Designing a nanobody against the putative mono-oxygenase ydhR

The binder covers a surface of ydhR, a putative mono-oxygenase from Actinomycetes, formed mainly by two helical stretches and the loops beside them. The binder is a 122-residue nanobody. All structures and outcomes here come from computation, and none has been measured.

Target sequence: MRIRIVTFGLTIPVESYNAHAVQIAPEFTAWPGLLGKWWLSDTVSATFGGVYLFASRRDADRSRETGLFQGLFANPALKDITVQEYDVLDTATAITAPTTQTSALQETP

Starting binder sequence: EVQLVESGGGLVQPGGSLTLSCAASGFTFSDYIMAWYRQAPGKKRELVAGISLDGYAKYMDSVKGRFTISRDNAKNSVYLQMNSLRAEDTAVYYCARPDSFFAFFNLNGLSWGQGTLVTVSS

Computed backbone of the complex, before any changes:
């Protein structure tokens, strides 16, 4: 599995971002290999973004070609954008995050 | 009715400067992100620069350091200061208003001006 961590600040009202996040969230359910996305809205640190879990590195790489991903970098609504990606240690993660991986394993005959 | 009217285009020598202006009407200007796009002959329309409500700006890499986008909310106007102009900057320049803060890259989700021609003679 592959994780992407995206963080940014806002140059627009937080409520406008939060409303957009809810509106656009269904589009991510159609991303091939996206197993989950955690949306960040931390008003104390003024940090927003997402944590993405991809089934594979190929799925993560292909998602970078999308308009949703590319649009992050040129949109002046978003500032100080950071993107980090990491491979997951799947064996250890299966022990500590059983709901995500255990649900997938339990649904397998 | 959203109206965007560009002005300030013309013929300029390489290394020269121009200031483009865009007068906006028919909406609450201070509530919207504004942008400049350009379309060179035979090419697709592309983003040049965008500016948020508070004046935070982003630029395409090819214009960064040479172009400056600005806005005057009291005058309902957005500007593009173009310095160190090059032949590859020759294009029709369009003022644009994204219909929402996140419609910035959907060319169908923007309101457009009619454009102003910039020609940089080599």
């Amino acid at each position: 599995m592959r994780i992407r961590i995206v963080t940014f600040g806002l140059t627009i009202p937080v409520e406008s971002y939060n409303a957009h996040a809810v509106q656009i969230a269904p589009e991510f359910t159609a991303w091939p290999g996206l197993l989950g996305k955690w949306w960040l809205s931390d008003t104390v640190s003024a940090t927003f973004g997402g944590v993405y879990l991809f089934a594979s590195r190929r799925d993560a790489d292909r998602s970078r070609e999308t308009g949703l991903f590319q649009g992050l970098f040129a949109n002046p609504a978003l500032k100080d954008i950071t993107v980090q990606e990491y491979d997951v240690l799947d064996t250890a993660t299966a022990i500590t995050a059983p709901t995500t991986q255990t649900s997938a394993l339990q649904e397998t005959p | 009715e959203v109206q965007l009217v560009e002005s300030g285009g013309g013929l300029v020598q390489p290394g020269g400067s121009l200031t483009l202006s865009c007068a906006a009407s028919g909406f609450t200007f201070s509530d919207y992100i504004m942008a400049w796009y350009r379309q060179a002959p035979g090419k697709k329309r592309e983003l040049v620069a965008g500016i948020s409500l508070d004046g935070y700006a982003k630029y395409m890499d090819s214009v960064k350091g040479r172009f400056t986008i600005s806005r005057d909310n009291a005058k309902n106007s957005v500007y593009l200061q173009m310095n160190s102009l090059r032949a590859e900057d020759t294009a029709v320049y369009y003022c644009a208003r994204p219909d929402s803060f996140f419609a910035f890259f959907n060319l169908n989700g923007l309101s457009w001006g009619q454009g102003t021609l910039v020609t940089v003679s080599s």

Numbering runs sequentially along each chain, without an antibody scheme. At the start, binder Ile33 in CDR1 and Ser52, Tyr56 and Lys58 in CDR2 gather around target Pro76, while CDR3 presents Phe101, Phe102, Phe104 and Phe105. Each step changes the running best, initially the starting binder, and changes are dropped unless stated otherwise.

Step 1. Problem: Does F102S bring about stronger binding than that of the running best? Solution: No, predicted binding weakens sharply. Binder Phe102 lies against target Ile12, Tyr17, His20 and Leu78, and with serine no reliable complex emerges. A small polar group probably cannot fill this largely hydrophobic patch.

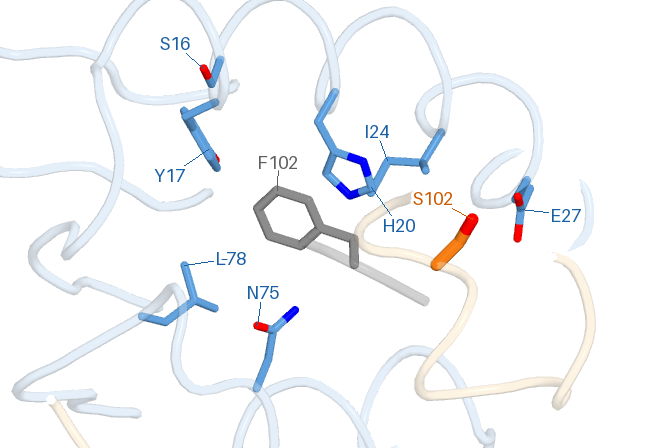
F102S is shown with the old side chain gray, the new one orange and target residues, including Tyr17, His20 and Leu78, blue. Each close-up shows one of several predicted models, with close polar atoms joined by dashes; the text goes by what most predictions agree on, which may be fewer bonds.

Step 2. Problem: Could you help me check whether the I51L version is a better binder? Solution: It is predicted to be far poorer. Binder Ile51 in CDR2 only grazes target Pro76, yet the leucine version cannot be placed with confidence. The contacts do not explain so large an effect.

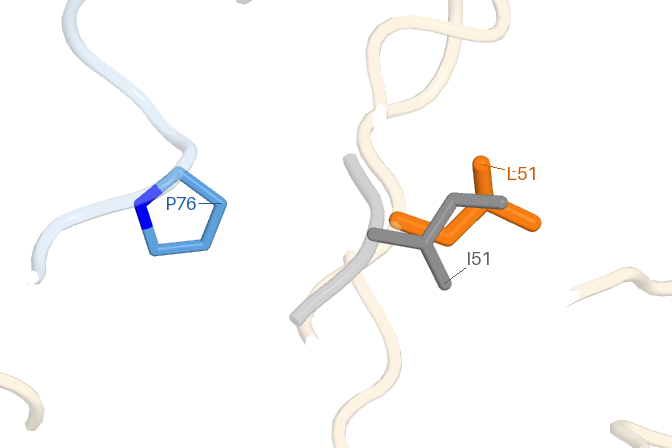
I51L is shown with target Pro76.

Step 3. Problem: Can I order I33V+G109Y without worrying about losing binding? Solution: No, binding is expected to drop steeply. Binder Ile33 rests on target Pro76 and Ala77, while Gly109 in CDR3 has no lasting contact. The variant finds no convincing position. The shorter valine may weaken the packing, but this step does not separate the changes.

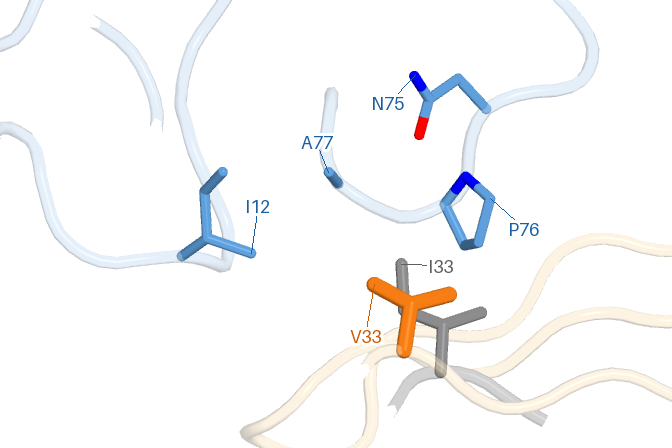
I33V is shown with target Ile12, Asn75, Pro76 and Ala77.

Step 4. Problem: How does F104L+G109Y affect this binder? Solution: It is predicted to outperform the running best, and both changes carry forward. Binder Leu104 meets target Asn75 and Pro76 just as phenylalanine does, and Tyr109, like glycine, makes no stable contact. Elsewhere, binder Phe101 gains target Pro13, and binder Phe102 gains target Ala77. CDR3 may settle differently, though neither change can take the credit alone.

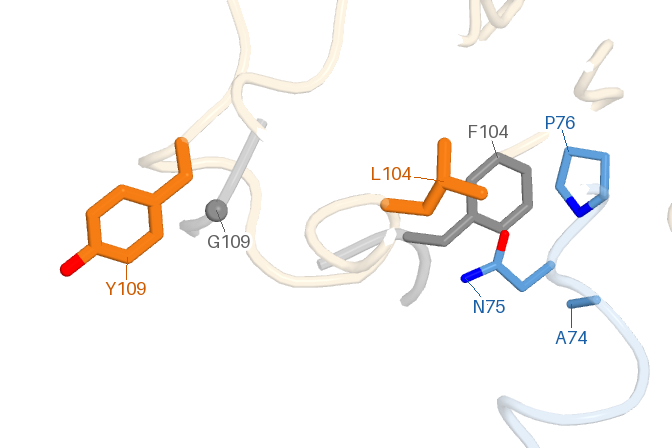
F104L+G109Y is shown with target Ala74, Asn75 and Pro76.

Step 5. Problem: Will G50I let the binder engage the target more strongly? Solution: No, far less strongly, by prediction. Binder Gly50 in CDR2 just brushes target Pro76, and isoleucine leaves no dependable binding arrangement. There may be no room for a branched side chain here.

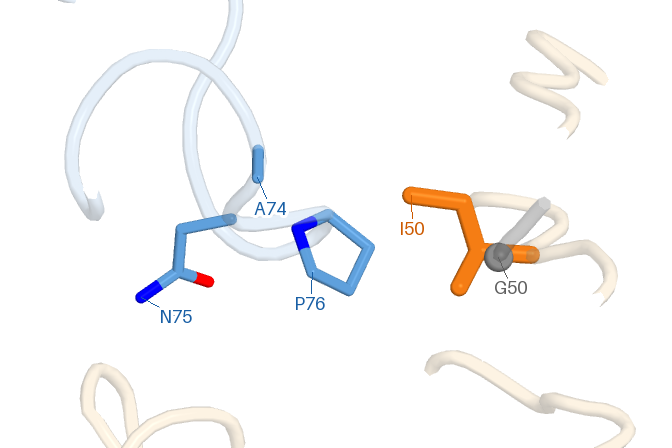
G50I is shown with target Ala74, Asn75 and Pro76.

Step 6. Problem: Would G50V+Y56L make the binder better? Solution: Probably not; the prediction looks much worse. Valine adds bulk beside target Pro76, leucine replaces a ring that lies against target Thr11, Pro76 and Lys79, and the complex becomes uncertain. Crowding at binder position 50 would agree with step 5, but either change could be responsible.

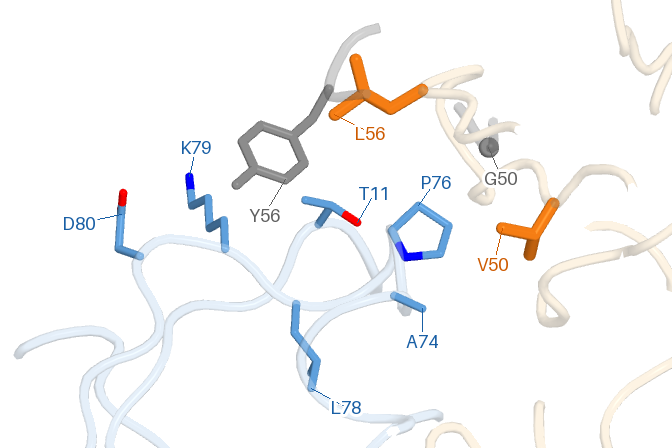
G50V+Y56L is shown with target residues including Thr11, Pro76 and Lys79.

Step 7. Problem: Does F101W bring about stronger binding? Solution: No, computed binding weakens. Tryptophan keeps the contact with target Ile12 and the backbone hydrogen bond to target Asn75, but trades target Pro13 and Ser16 for Tyr17, His20 and Ala77. Binder Ser100 gains target His20, while binder Phe102 loses target Ile12, Tyr17 and Ala77. The larger ring seems to compete with its neighbour for the same surface.

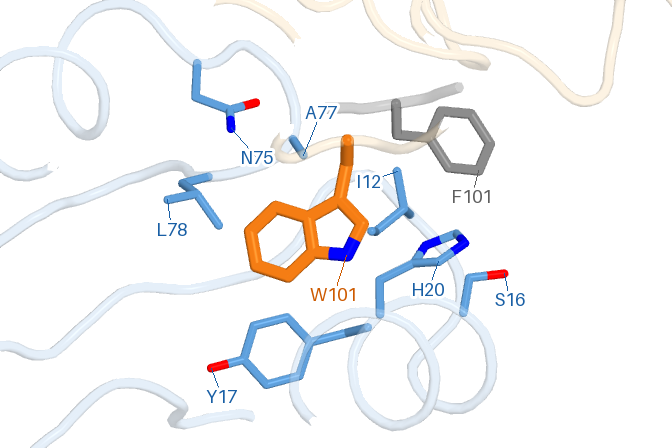
F101W is shown with target residues including Ile12, Tyr17, His20 and Ala77.

Step 8. Problem: My supervisor asks: is the L104F+F105G version a better binder than the running best? Solution: No, they are predicted to be on par. Restored binder Phe104 touches target Ala74 as well as Asn75 and Pro76. Glycine gives up the hold of binder Phe105 on target Gly71 and Ala74, and binder Phe102 loses target Ala77. The changes may offset each other, or both may matter little.

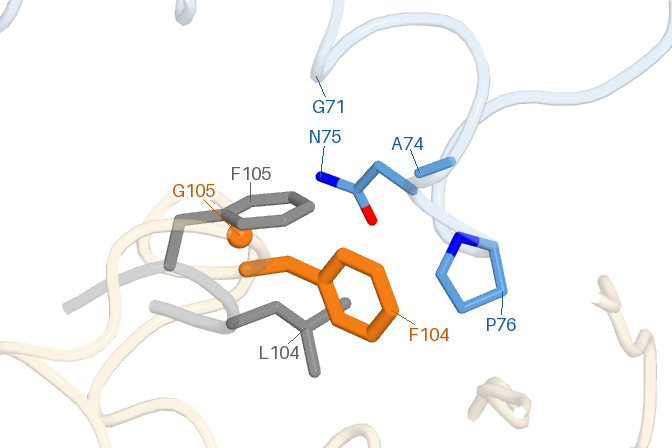
L104F+F105G is shown with target Gly71, Ala74, Asn75 and Pro76.

Step 9. Problem: Can I order F101I without risking a loss of binding? Solution: Yes, binding is expected to improve, and the change carries forward. Isoleucine trades target Pro13 and Ser16 for His20 and Ala77, keeping Ile12 and the backbone bond to Asn75. Binder Leu53 now reaches target Ile12, binder Ser100 hydrogen-bonds to target His20, and binder Phe102 exchanges target Ile12 for Ile24. Binder Ile33 and Lys58 lose packing against target Ala77 and Phe73, respectively. A compact hydrophobic side chain may let its neighbours fit better.

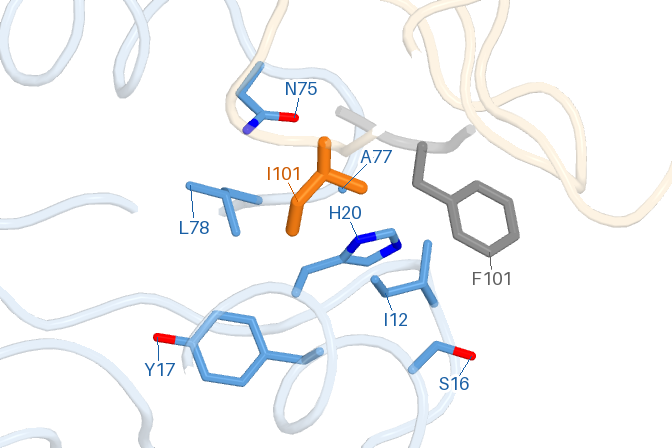
F101I is shown with target residues including Ile12, His20, Asn75 and Ala77.

Step 10. Problem: How does S100N compare with the running best? Solution: It is predicted to do better, and the change carries forward. Binder Ser100 in CDR3 hydrogen-bonds only to target His20. Asparagine bonds to both the side chain and backbone of His20 and to target Gln23, and it nestles against target His20 and Ile24. Binder Phe102 also gains target Tyr17, Trp39 and Leu72. The longer amide, both donor and acceptor, appears to suit the polar groups of this helix.

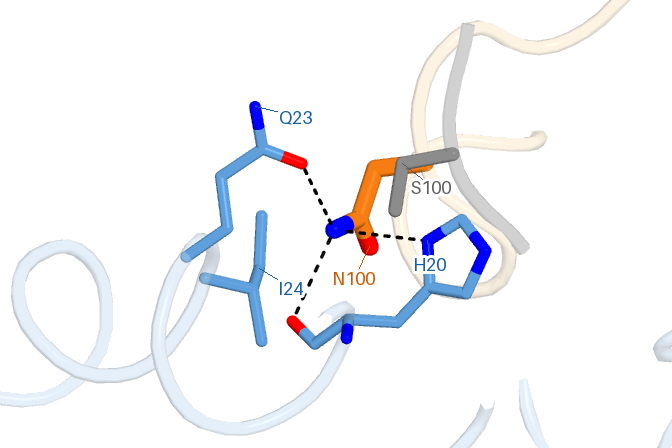
S100N is shown with target His20, Gln23 and Ile24.

Step 11. Problem: Will A103G let the binder engage the target more strongly? Solution: No, about as strongly in the model. Neither alanine nor glycine at this CDR3 position keeps in contact with the target, so the methyl group seems dispensable.

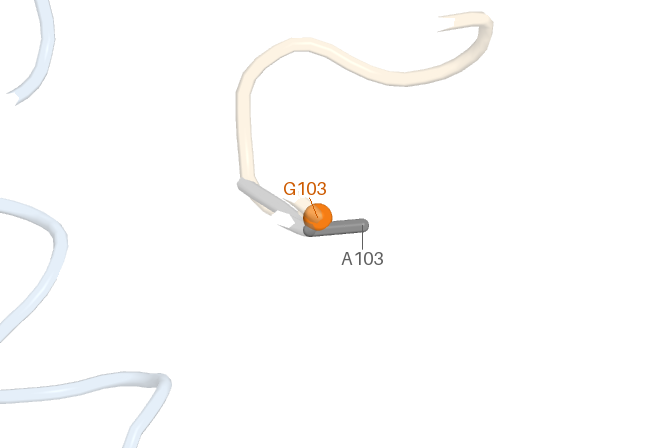
A103G is shown with no target residue near enough to draw.

Step 12. Problem: Would I101E make the binder better? Solution: Probably not; it is predicted to be far worse. Binder Ile101 sits among target Ile12, His20 and Ala77, and glutamate yields no trustworthy complex. Burying a charge in this mostly nonpolar spot is probably costly.

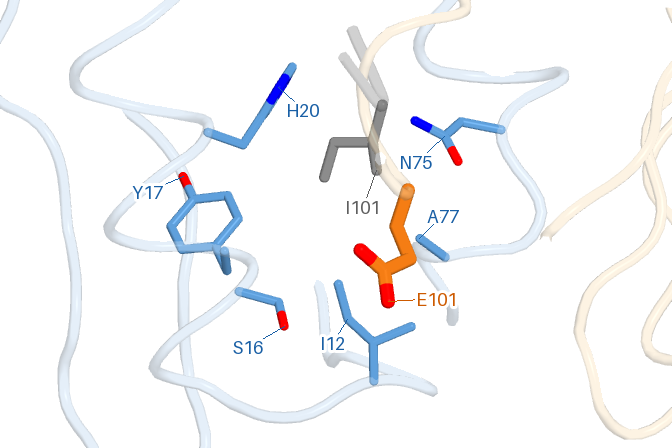
I101E is shown with target residues including Ile12, His20 and Ala77.

Step 13. Problem: Does S52R strengthen binding? Solution: No, modelled binding weakens greatly. Binder Ser52 hydrogen-bonds to target Thr11 and fits against target Pro76, whereas the arginine version has no clear placement. The long, charged side chain probably overfills a space suited to a small hydroxyl group.

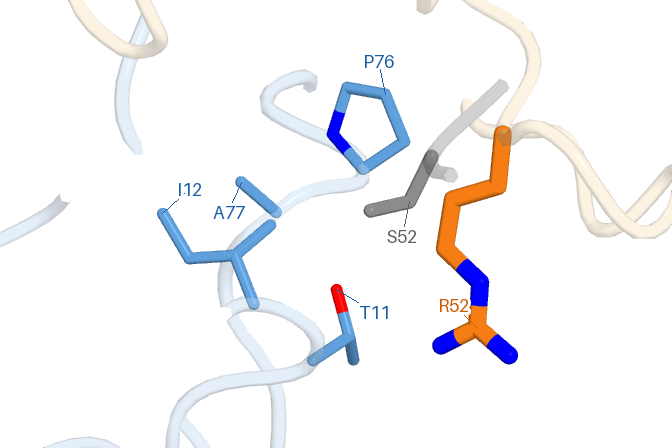
S52R is shown with target Thr11, Ile12, Pro76 and Ala77.

Step 14. Problem: I would be grateful for a check: is the L104S version a better binder? Solution: No, it is predicted to be much poorer. Binder Leu104 leans on target Asn75, while serine only skims target Gly67 and Gly71. Binder Phe105 moves from target Gln70 and Gly71 to Ile24, Glu27 and Leu68, and binder Asn100 loses a hydrogen bond to target His20. A sizeable hydrophobic residue, leucine or phenylalanine, may hold CDR3 in place.

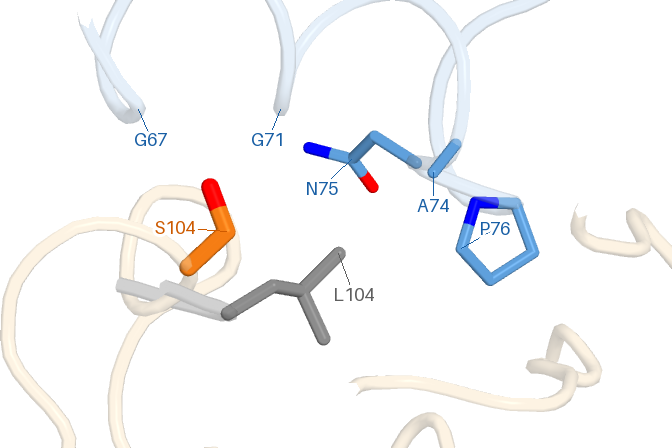
L104S is shown with target residues including Gly67, Gly71 and Asn75.

Step 15. Problem: Can I order K58F without fear of losing binding? Solution: No, a large drop is expected. Binder Lys58 runs along target Ala74, Asn75 and Pro76 and hydrogen-bonds to the backbone of target Asn75 and Leu78. Phenylalanine cannot donate those bonds, which may be why no reliable complex appears.

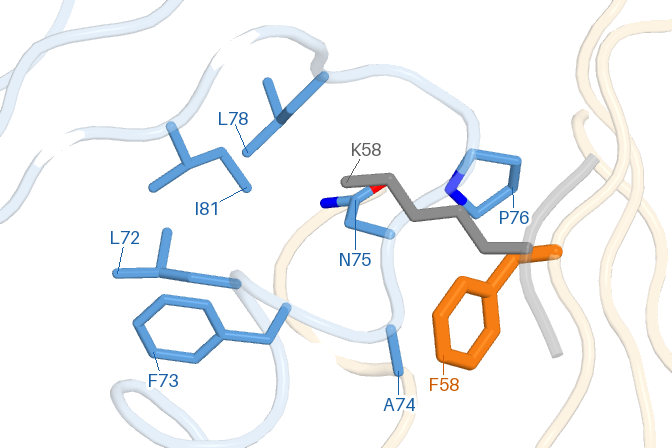
K58F is shown with target residues including Ala74, Asn75, Pro76 and Leu78.

Step 16. Problem: How does Y109K affect this binder? Solution: It is predicted to match the running best. Binder Tyr109 hardly reaches target Glu27, whereas lysine forms a salt bridge with it. The cost of drawing both charges away from water may cancel the gain.

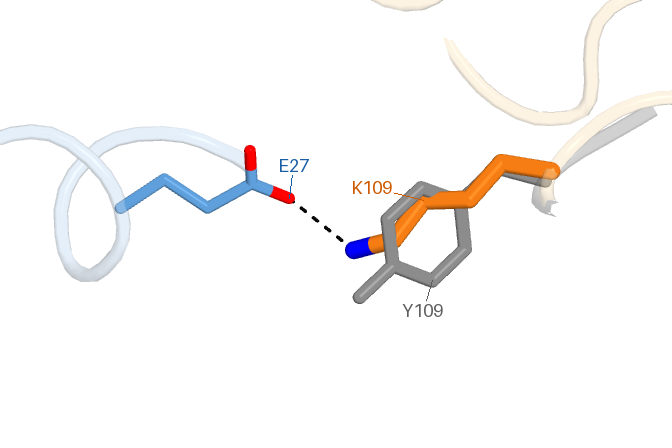
Y109K is shown with target Glu27.

Step 17. Problem: Will I101L let the binder engage the target more strongly? Solution: No, less strongly, as computed. Leucine keeps target His20, Ala77 and the backbone bond to Asn75, and adds a backbone bond to His20, but it loses target Ile12. Since the two side chains are isomers, the position of the branch seems to matter.

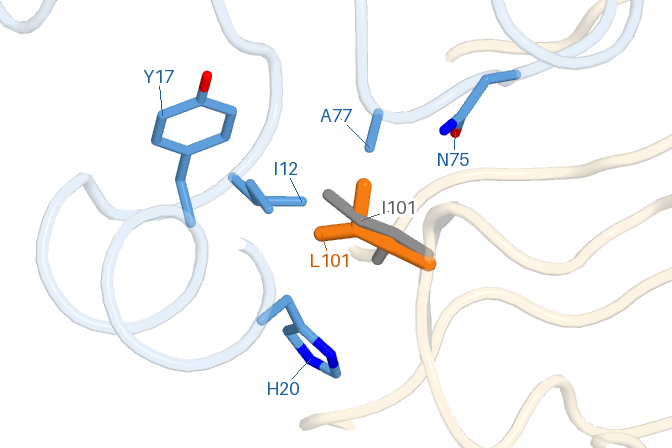
I101L is shown with target residues including Ile12, His20 and Ala77.

Step 18. Problem: Would D99E make the binder better? Solution: Probably not; the prediction looks unchanged. Aspartate and glutamate at this CDR3 position both make only glancing contact with target His20 and Gln23, so the extra length apparently adds nothing.

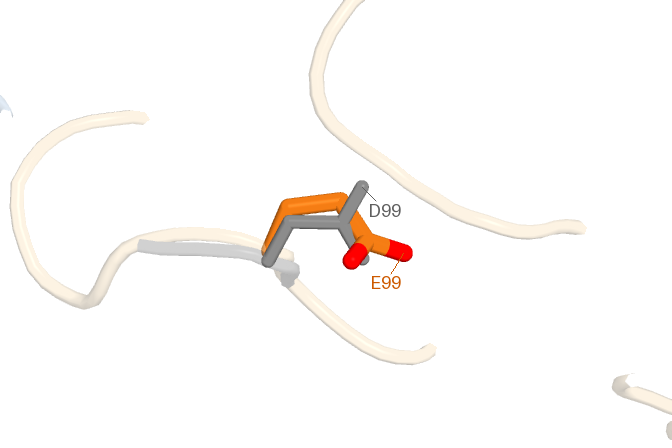
D99E is shown with no target residue near enough to draw.

The best design overall comes from step 10. It carries S100N+F101I+F104L+G109Y, has a confidently modelled interface and is predicted to be far better than the start.

Final binder sequence: EVQLVESGGGLVQPGGSLTLSCAASGFTFSDYIMAWYRQAPGKKRELVAGISLDGYAKYMDSVKGRFTISRDNAKNSVYLQMNSLRAEDTAVYYCARPDNIFALFNLNYLSWGQGTLVTVSS

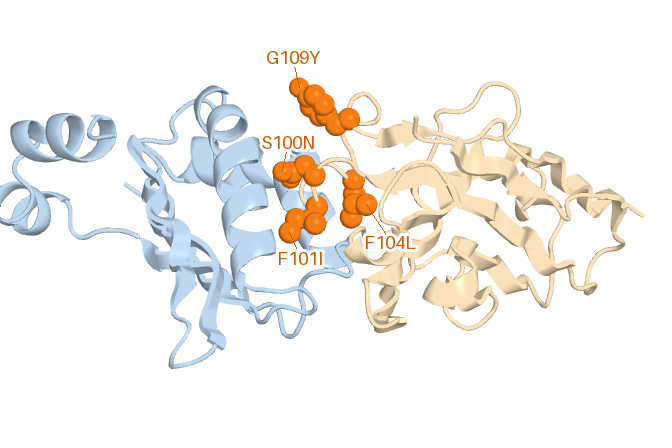
The whole final complex is shown with the target pale blue, the binder pale orange and the side chains that differ from the start as orange spheres.

The predictions favor a binder that holds two neighbouring parts of this target. Around target Pro76, they favor keeping binder Ile51, a small Ser52 for target Thr11, and Lys58 to donate hydrogen bonds to the target's backbone. Binder position 50 is best left as glycine. Binder Ile33 and Tyr56 also line this site, though neither is tested alone.

Around target His20, the predictions favor an amide at binder position 100, isoleucine at 101 and a large hydrophobic ring at 102, supported by a hydrophobic residue at 104 against target Asn75. Binder positions 99, 103 and 109 tolerate the single changes tried, and Phe105 can be lost when Phe104 is restored. The predictions argue against added bulk at binder positions 50 and 52, leucine at 51, phenylalanine at 58, serine at 102 or 104, and a negative charge, a large ring or different branching at 101.